Side-chain replacements in a minibinder against a GatB domain protein

The starting design was an 81-residue helical minibinder modelled against a transamidase GatB domain protein from the Terrabacteria group. No binding measurements entered this work; all structures and effects were predicted.

Target sequence: MGTLDDRLTTELKEAMRAGDTTRRDVIRFLRANFKNAQIARVQAPDEGWGDGDRQVERSADRDRPLDDAEELAVVQRQIKQRQDAIEQFERAGRTDLVERERAQLAILQSYLPAGLSVEEIDALVREVIAATGASGPRDMKTVMPLLIERAAGRADSRSLSEAARRLLAGG

Starting design: DYEAFLPFAEPNLERLAEAFAELDEGLSLEELIEAVAFQLLREFIYDTEIPITFDDEFLEFVYRLVRRFFRTNPRFRRRRQ

The predicted pose of the binder on its target:
């Protein structure tokens, strides 16, 4: 398993001892979704060789733990689902459901990796500028979607836009 | 209304029920029903973007749908998980 799943094993035991049912439920939910993502790799379109040894391939893929990037993708999808649910529950005036979802959302967000440093953000912006040939503030519309994609949730859009604006103006 | 939710729910119930039921012992049946019901709601909201009214009658409908699934599906009523 990636490093998050190892951490979740320890944190599940701690949540159960503390009676923290919200964290217990989020952790159980995450582990179920890690398993589903692991199984879904076996059922993905056949990119392999399709040789006669499919039972070995199927068993190895099913048992291969998610790596850190795969774990992160699961966490981010779960965060987005709760954010969407909160918007709908707010529209419906269901503050009880909003509070429940926000508590789970906060726990999910605590499992995101540490944010990018200023230096890492600047390096990312320079990579995207070089890749796109961007040269000035008019290129923000081209640069920003790639920055958001490549930051993978480790920097907010304000931090990315501030760095991009600064570095494009230097050009 | 419930017409968009039911066709979405039926093909997803088995997948969700299996995912949560295979976890560590620690969920009561009522906790399992609640977990599946809320995840089904989250996925409906995320995947369809159909606005729905979340009143107590709709939530009760969702809980009854999930409970009935666990009561009547031979795969889950006969398993000791």
């Amino acid at each position: 398993m990636g490093t998050l799943d190892d951490r979740l094993t320890t944190e599940l035991k701690e949540a159960m001892r503390a009676g923290d049912t919200t964290r217990r439920d989020v952790i159980r939910f995450l582990r179920a979704n890690f398993k589903n993502a692991q199984i879904a790799r076996v059922q993905a379109p056949d990119e392999g060789w399709g040789d006669g040894d499919r039972q070995v391939e199927r068993s190895a893929d099913r048992d291969r733990p998610l790596d850190d990037a795969e774990e992160l993708a699961v966490v981010q999808r779960q965060i987005k689902q709760r954010q969407d649910a909160i918007e709908q529950f707010e529209r419906a005036g269901r503050t009880d459901l909003v509070e429940r979802e926000r508590a789970q959302l906060a726990i999910l967000q605590s499992y995101l990796p540490a944010g990018l440093s200023v230096e890492e953000i600047d390096a990312l912006v320079r990579e995207v500028i070089a890749a796109t040939g961007a040269s000035g503030p008019r290129d923000m519309k081209t640069v920003m979607p790639l920055l958001i994609e490549r930051a993978a949730g480790r920097a907010d859009s304000r931090s990315l836009s501030e760095a991009a604006r600064r570095l494009l103006a230097g050009g | 209304d419930y017409e968009a939710f039911l066709p979405f729910a039926e093909p997803n119930l088995e997948r969700l029920a299996e995912a949560f039921a295979e976890l560590d012992e620690g969920l009561s049946l009522e906790e399992l029903i609640e977990a599946v019901a809320f995840q089904l709601l989250r996925e409906f909201i995320y995947d369809t973007e159909i606005p729905i009214t979340f009143d107590d009658e709709f939530l009760e409908f969702v809980y009854r749908l999930v409970r009935r699934f666990f009561r009547t599906n031979p795969r889950f009523r006969r398993r000791r998980q």

The binder's first helix lay against target Arg28, Phe29, Arg31, Ala32 and Lys35. Its second ran from target Phe29 across Gln81 and Arg82 to Phe89, also reaching Arg100 and Glu101. Beyond it, binder Phe54 and Asp56 met the target loop at Arg94. Each variant was compared with the parent sequence, meaning the best design up to that point.

Once I45M was introduced, the binder was predicted to be neither tighter nor weaker. In the second helix, Ile45 had rested on target Asp84, Ala85, Gln88 and Phe89. Methionine kept all but Asp84, suggesting that a flexible hydrophobic chain could serve here as well as a branched one. Ile45 was retained.

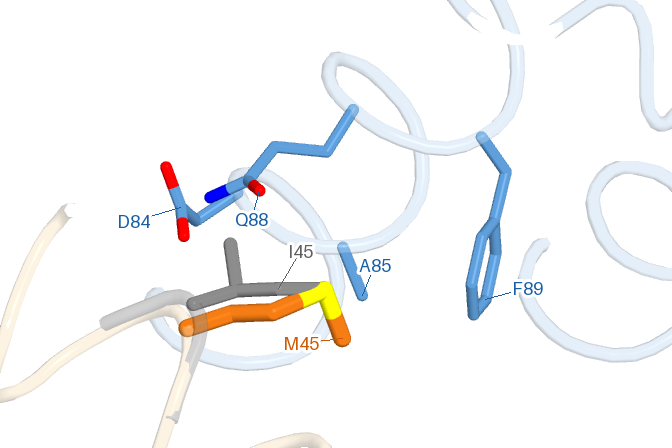
I45M beside target Asp84, Ala85, Gln88 and Phe89, with the old side chain gray, the new one orange and target residues blue. Throughout, dashed lines are the polar contacts of just the one model drawn; the description keeps to bonds found in a majority of the models.

E34D and Y46I, applied together in the second helix, yielded a binder predicted to be equivalent to the parent sequence. The shorter Asp34 kept the salt bridge to target Arg100 but no longer packed against it, and Ile46 touched target Gln81 without reaching Lys80 as tyrosine had. Elsewhere, binder Asp24 gained a salt bridge to target Arg28 while binder Glu22 lost its bridge to Lys35. Neither replacement was kept.

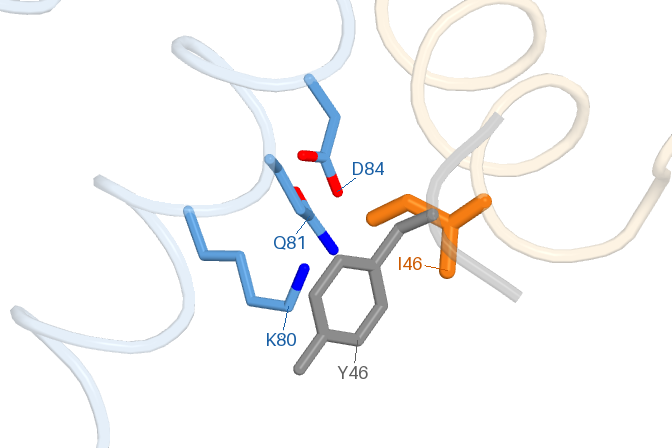
Y46I with target Lys80, Gln81 and Asp84.

Introducing A19G and L23S into the first helix increased the predicted affinity. Ala19 had packed on target Ala32, whereas Gly19 made a backbone hydrogen bond to target Asn36. Leu23 had spanned target Arg28, Arg31 and Ala32, while serine touched only Ala32, and binder Glu18 now reached target Ile39. Smaller side chains may have let the helix settle more favorably, though the credit could not be divided between them. This variant became the parent sequence.

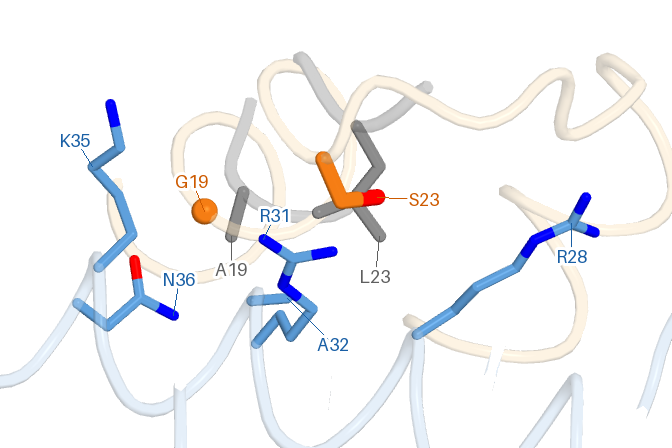
A19G and L23S with target Arg28, Arg31, Ala32, Lys35 and Asn36.

The comparison of E22A with the parent sequence was a tie in predicted binding. Glu22, in the first helix, had no salt bridge to target Lys35 in this background and simply lay against it. Alanine did the same, so the charge seemed to add little at this stage. Glu22 stayed.

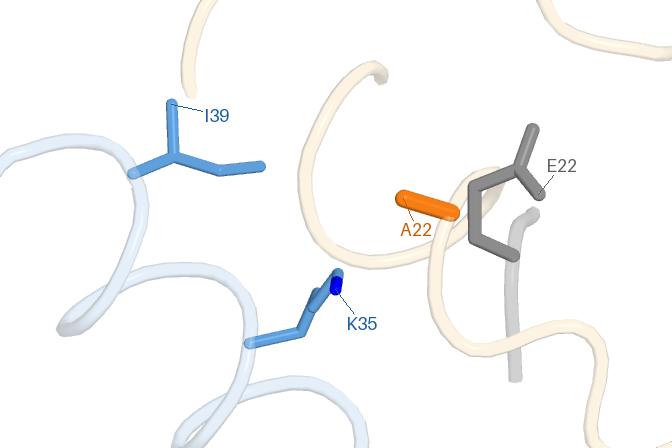
E22A near target Lys35 and Ile39.

The variant carrying L27Q and R42S was predicted to associate with the target far less readily than the parent sequence. In the loop after the first helix, Gln27 kept leucine's contact with target Arg28 and added a hydrogen bond to it. In the second helix, Ser42 hydrogen-bonded to target Arg82 but gave up arginine's packing there and its salt bridge to Glu101. The new polar contacts evidently did not compensate, although either replacement could have caused the loss. Both were discarded.

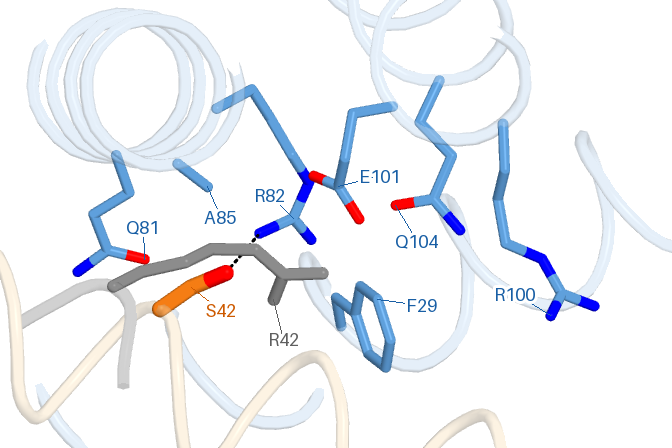
R42S among target Phe29, Gln81, Arg82, Arg100 and Glu101.

In this binder, R42L boosted predicted binding. Arg42 had paired with target Glu101, but at the price of sitting close to the positive charges of Arg82 and Arg100. Leucine still packed against Arg82 and carried no charge. Relieving repulsion while keeping hydrophobic bulk, which serine had lacked, probably outweighed the lost salt bridge. Further away, binder Arg15 gained a backbone hydrogen bond to target Asn36, and Glu22 regained its bridge to Lys35. R42L was carried forward.

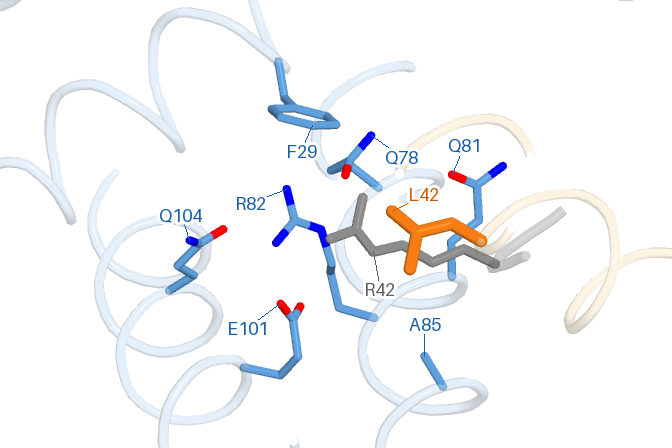
R42L among target Phe29, Gln81, Arg82, Ala85 and Glu101.

With L29P introduced, the modelled binding was neither tighter nor weaker. This binder position lies at the start of the second helix, where proline is often tolerated, and neither residue made steady contact with the target. New backbone hydrogen bonds from binder Ile50 and Ile52 to target Gln88 brought no clear benefit, and Leu29 remained.

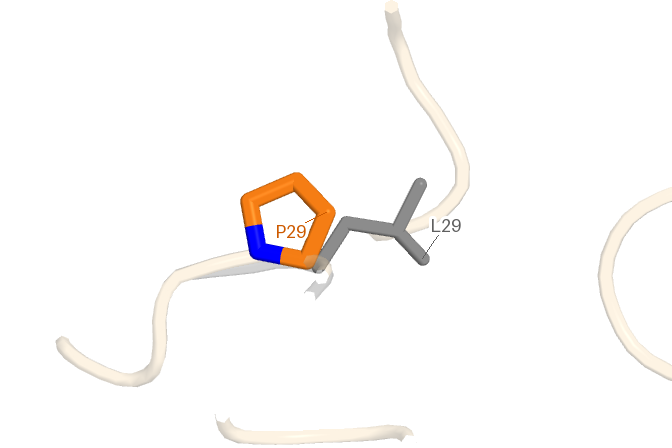
L29P, with no target residue close enough to be drawn.

R15G and E22D, applied to the first helix, yielded a much looser binder in the prediction. Gly15 hardly reached target Asn36, to which Arg15 had made a backbone hydrogen bond. Asp22 still touched target Lys35 but lacked glutamate's salt bridges to Lys35 and Arg62. Shorter reach may have mattered, as may glycine's tendency to destabilize helices, but the effects were not separated. The pair was dropped.

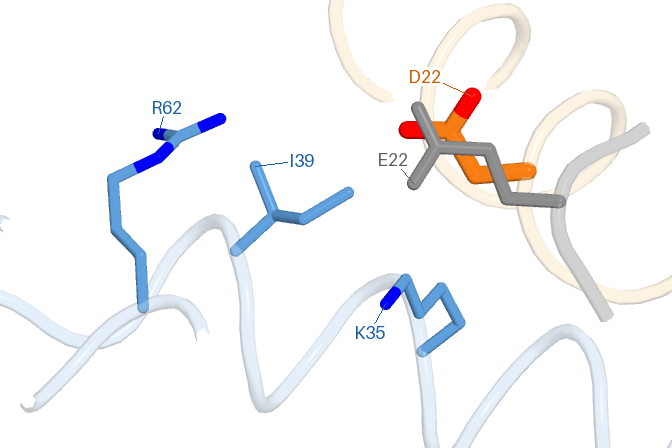
E22D with target Lys35, Ile39 and Arg62.

Introducing R15T and Q39W sharply decreased the predicted affinity. Thr15 also made little contact with target Asn36. In the second helix, Gln39 had packed on target Phe29 and hydrogen-bonded to Asn33, Gln78 and Gln81. Tryptophan spread over Phe29, Ala32, Asn33 and Asn36 but made none of those bonds. A bulky ring was plausibly a poor fit among these amides, though R15T may have shared the blame. Neither was kept.

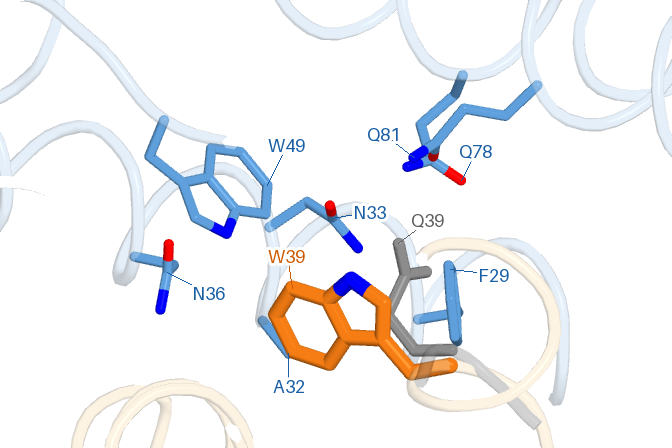
Q39W with target Phe29, Ala32, Asn33, Asn36, Gln78 and Gln81.

Y46F with F54L tied the parent sequence in predicted binding. Phe46 preserved tyrosine's packing on target Lys80, Gln81 and Asp84 and added Arg77, so the hydroxyl appeared dispensable. In the loop after the second helix, Leu54 stayed on target Gln88 and Phe89 but lost phenylalanine's contact with Ala92 and the backbone hydrogen bond to Arg94. The parent sequence stood.

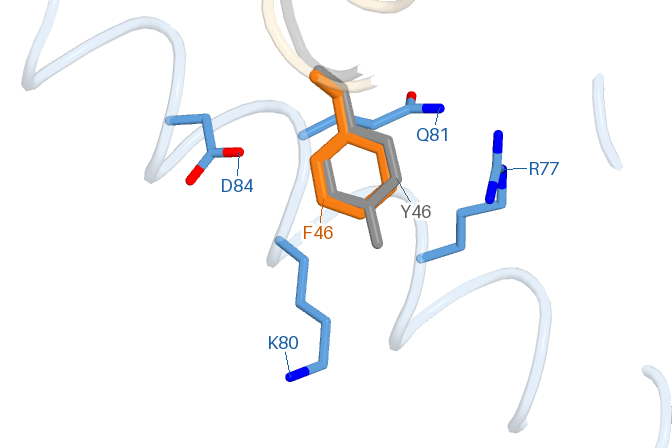
Y46F with target Arg77, Lys80, Gln81 and Asp84.

In this binder, S23H with F38I greatly reduced predicted binding. Ser23 had touched target Arg31 and hydrogen-bonded to the backbone of Ala32; histidine lay on Arg31 and Lys35 without that bond. In the second helix, Phe38 had reached target Phe29, Phe89 and Glu101, while the shorter isoleucine reached only Phe29. Binder Arg15, Glu31 and Gln39 also lost polar contacts, suggesting a wider disturbance that could not be assigned to either replacement. Both were set aside.

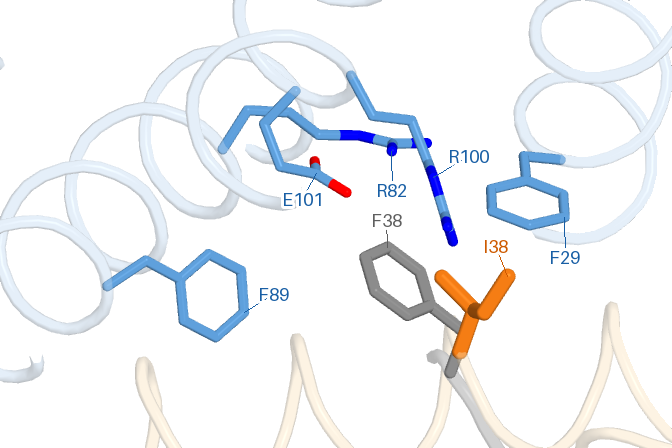
F38I with target Phe29, Phe89 and Glu101.

Once S23G was introduced, the binder was predicted to be weaker. Glycine only grazed target Ala32 and Lys35, losing serine's packing on Arg31 and its hydrogen bond to the Ala32 backbone. This lone replacement suggested that serine offered more than small size, through its contacts or by keeping the helix steadier than glycine would. Ser23 was retained.

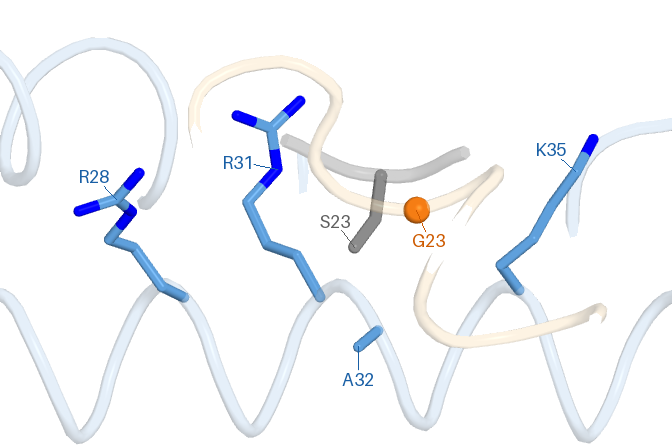
S23G near target Arg28, Arg31, Ala32 and Lys35.

F38Y, applied alone, yielded predicted binding equivalent to that of the parent sequence. Tyrosine kept the packing on target Phe29 and Glu101 and added a hydrogen bond to Glu101, but lost contact with Phe89. The exchange appeared to be even, and Phe38 stayed.

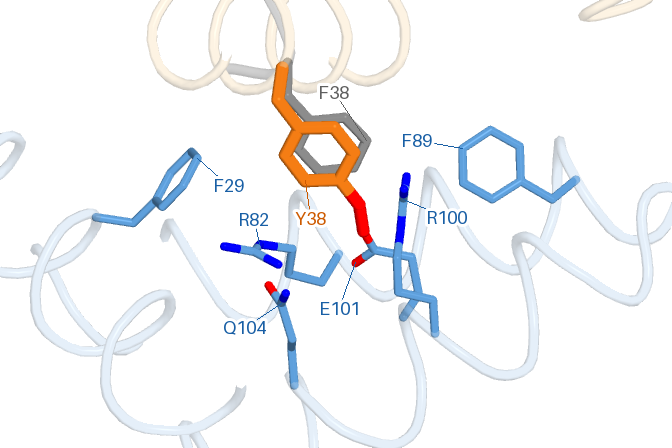
F38Y with target Phe29, Phe89 and Glu101.

Introducing F54L by itself left the predicted affinity unchanged. Leucine again held target Gln88 and Phe89 while losing Ala92 and the backbone bond to Arg94, and binder Ile52 gained a backbone hydrogen bond to Gln88. An aromatic ring thus seemed unnecessary in this loop, but the replacement was not adopted.

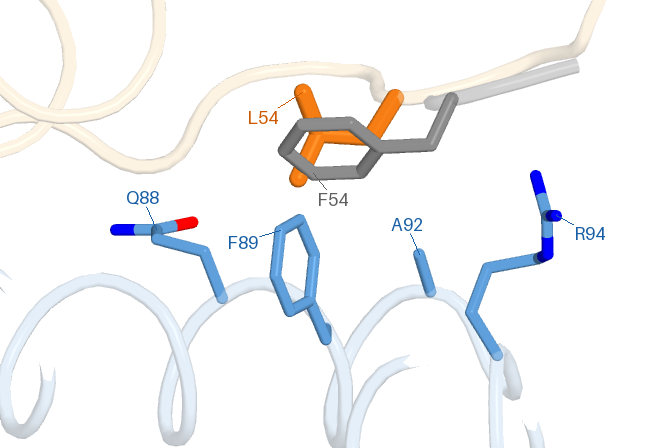
F54L with target Gln88, Phe89, Ala92 and Arg94.

Between Q39S and the parent sequence, the advantage in predicted binding went to the parent. Serine was apparently too short to bond with target Asn33, Gln78 or Gln81, and it scarcely met Phe29. Binder Ala35 and Phe38 also came away from Phe29, although Leu42 gained contact with it. Together with the tryptophan variant, this pointed to glutamine's combination of reach and hydrogen bonding. Gln39 was kept.

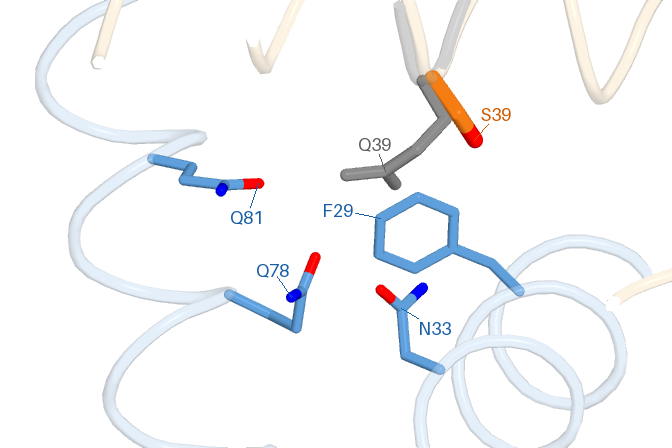
Q39S with target Phe29, Asn33, Gln78 and Gln81.

The variant carrying S23R and F38K was predicted to associate as readily as the parent sequence. Arg23 lost serine's bond to the target Ala32 backbone but hydrogen-bonded to the Arg31 backbone, packed on Arg31, Ala32 and Lys35, and formed a salt bridge with Asp5. Lys38 gave up target Phe89 but kept Phe29, paired with Glu101 and hydrogen-bonded to Gln104. Each also approached a like charge, target Arg31 and Arg82 respectively, which may have offset the gains. Neither was carried forward.

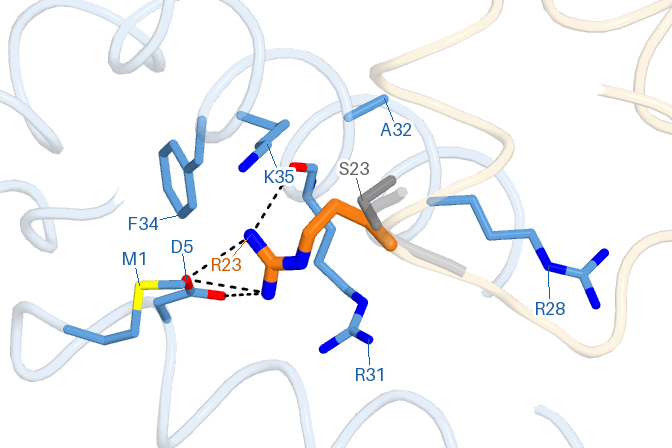
S23R with target Asp5, Arg31, Ala32 and Lys35.

In this binder, Y46H with F54P boosted predicted binding. His46 kept tyrosine's contact with target Gln81, lost Lys80, and hydrogen-bonded to Asp84 instead of merely packing on it. Pro54 left target Gln88 but preserved phenylalanine's packing on Phe89 and Ala92 and the backbone bond to Arg94. The new hydrogen bond, a stiffer loop, or both could explain the gain. Both replacements were kept.

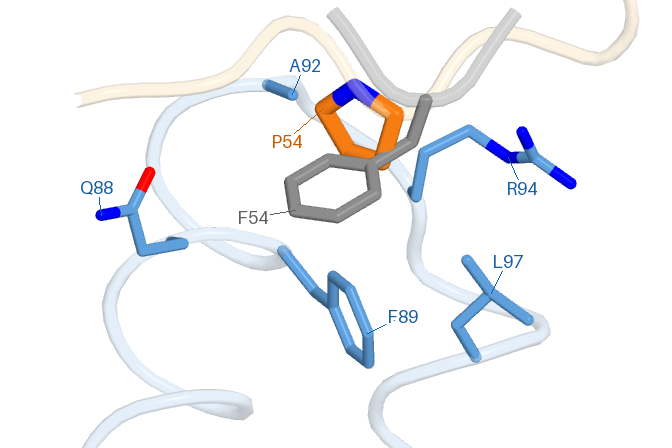
F54P with target Gln88, Phe89, Ala92, Arg94 and Leu97.

That variant was the best overall. It combined A19G, L23S, R42L, Y46H and F54P, had a confidently modelled interface, and was predicted to bind far better than the starting design.

Final design: DYEAFLPFAEPNLERLAEGFAESDEGLSLEELIEAVAFQLLLEFIHDTEIPITPDDEFLEFVYRLVRRFFRTNPRFRRRRQ

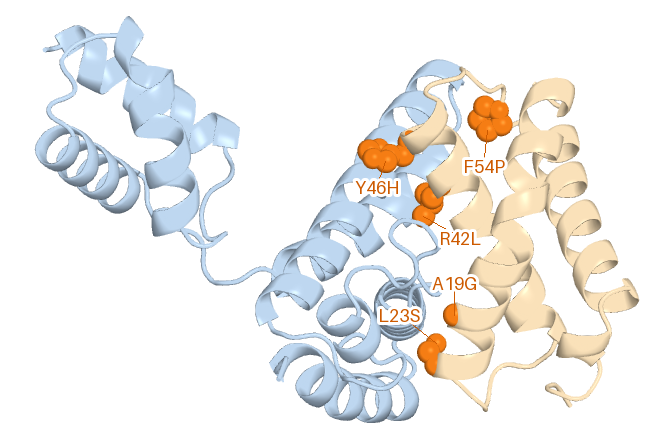
The final complex, with the target pale blue, the binder pale orange and the side chains that differ from the start as orange spheres.

The predictions favored a binder that covered target Phe29 with Phe20, Ala35, Phe38 and Gln39, with the glutamine also bonding to target Asn33, Gln78 and Gln81. Binder position 42 did best with an uncharged, hydrophobic side chain against target Arg82. In the first helix, the favored pair was Gly19 and Ser23, the serine bonding to the target Ala32 backbone. At the other end, the models favored hydrophobic packing from position 45, and histidine at 46 facing target Asp84 together with proline at 54 on Phe89 and Ala92. Acidic binder residues met the surrounding target arginines: Glu18 and Glu22 at Arg62, Asp24 and Glu31 at Arg28, Glu43 and Asp47 at Arg77, and Asp56 at Arg94.

The predictions argued against arginine at binder position 42, serine at 39 and glycine at 23. Binder position 38 accepted tyrosine, or lysine alongside Arg23, both of which still reached target Glu101. Replacing Arg15, or introducing Asp22, His23, Gln27, Ile38, Trp39 or Ser42, called for caution, though each was seen only as part of a pair with much weaker predicted binding.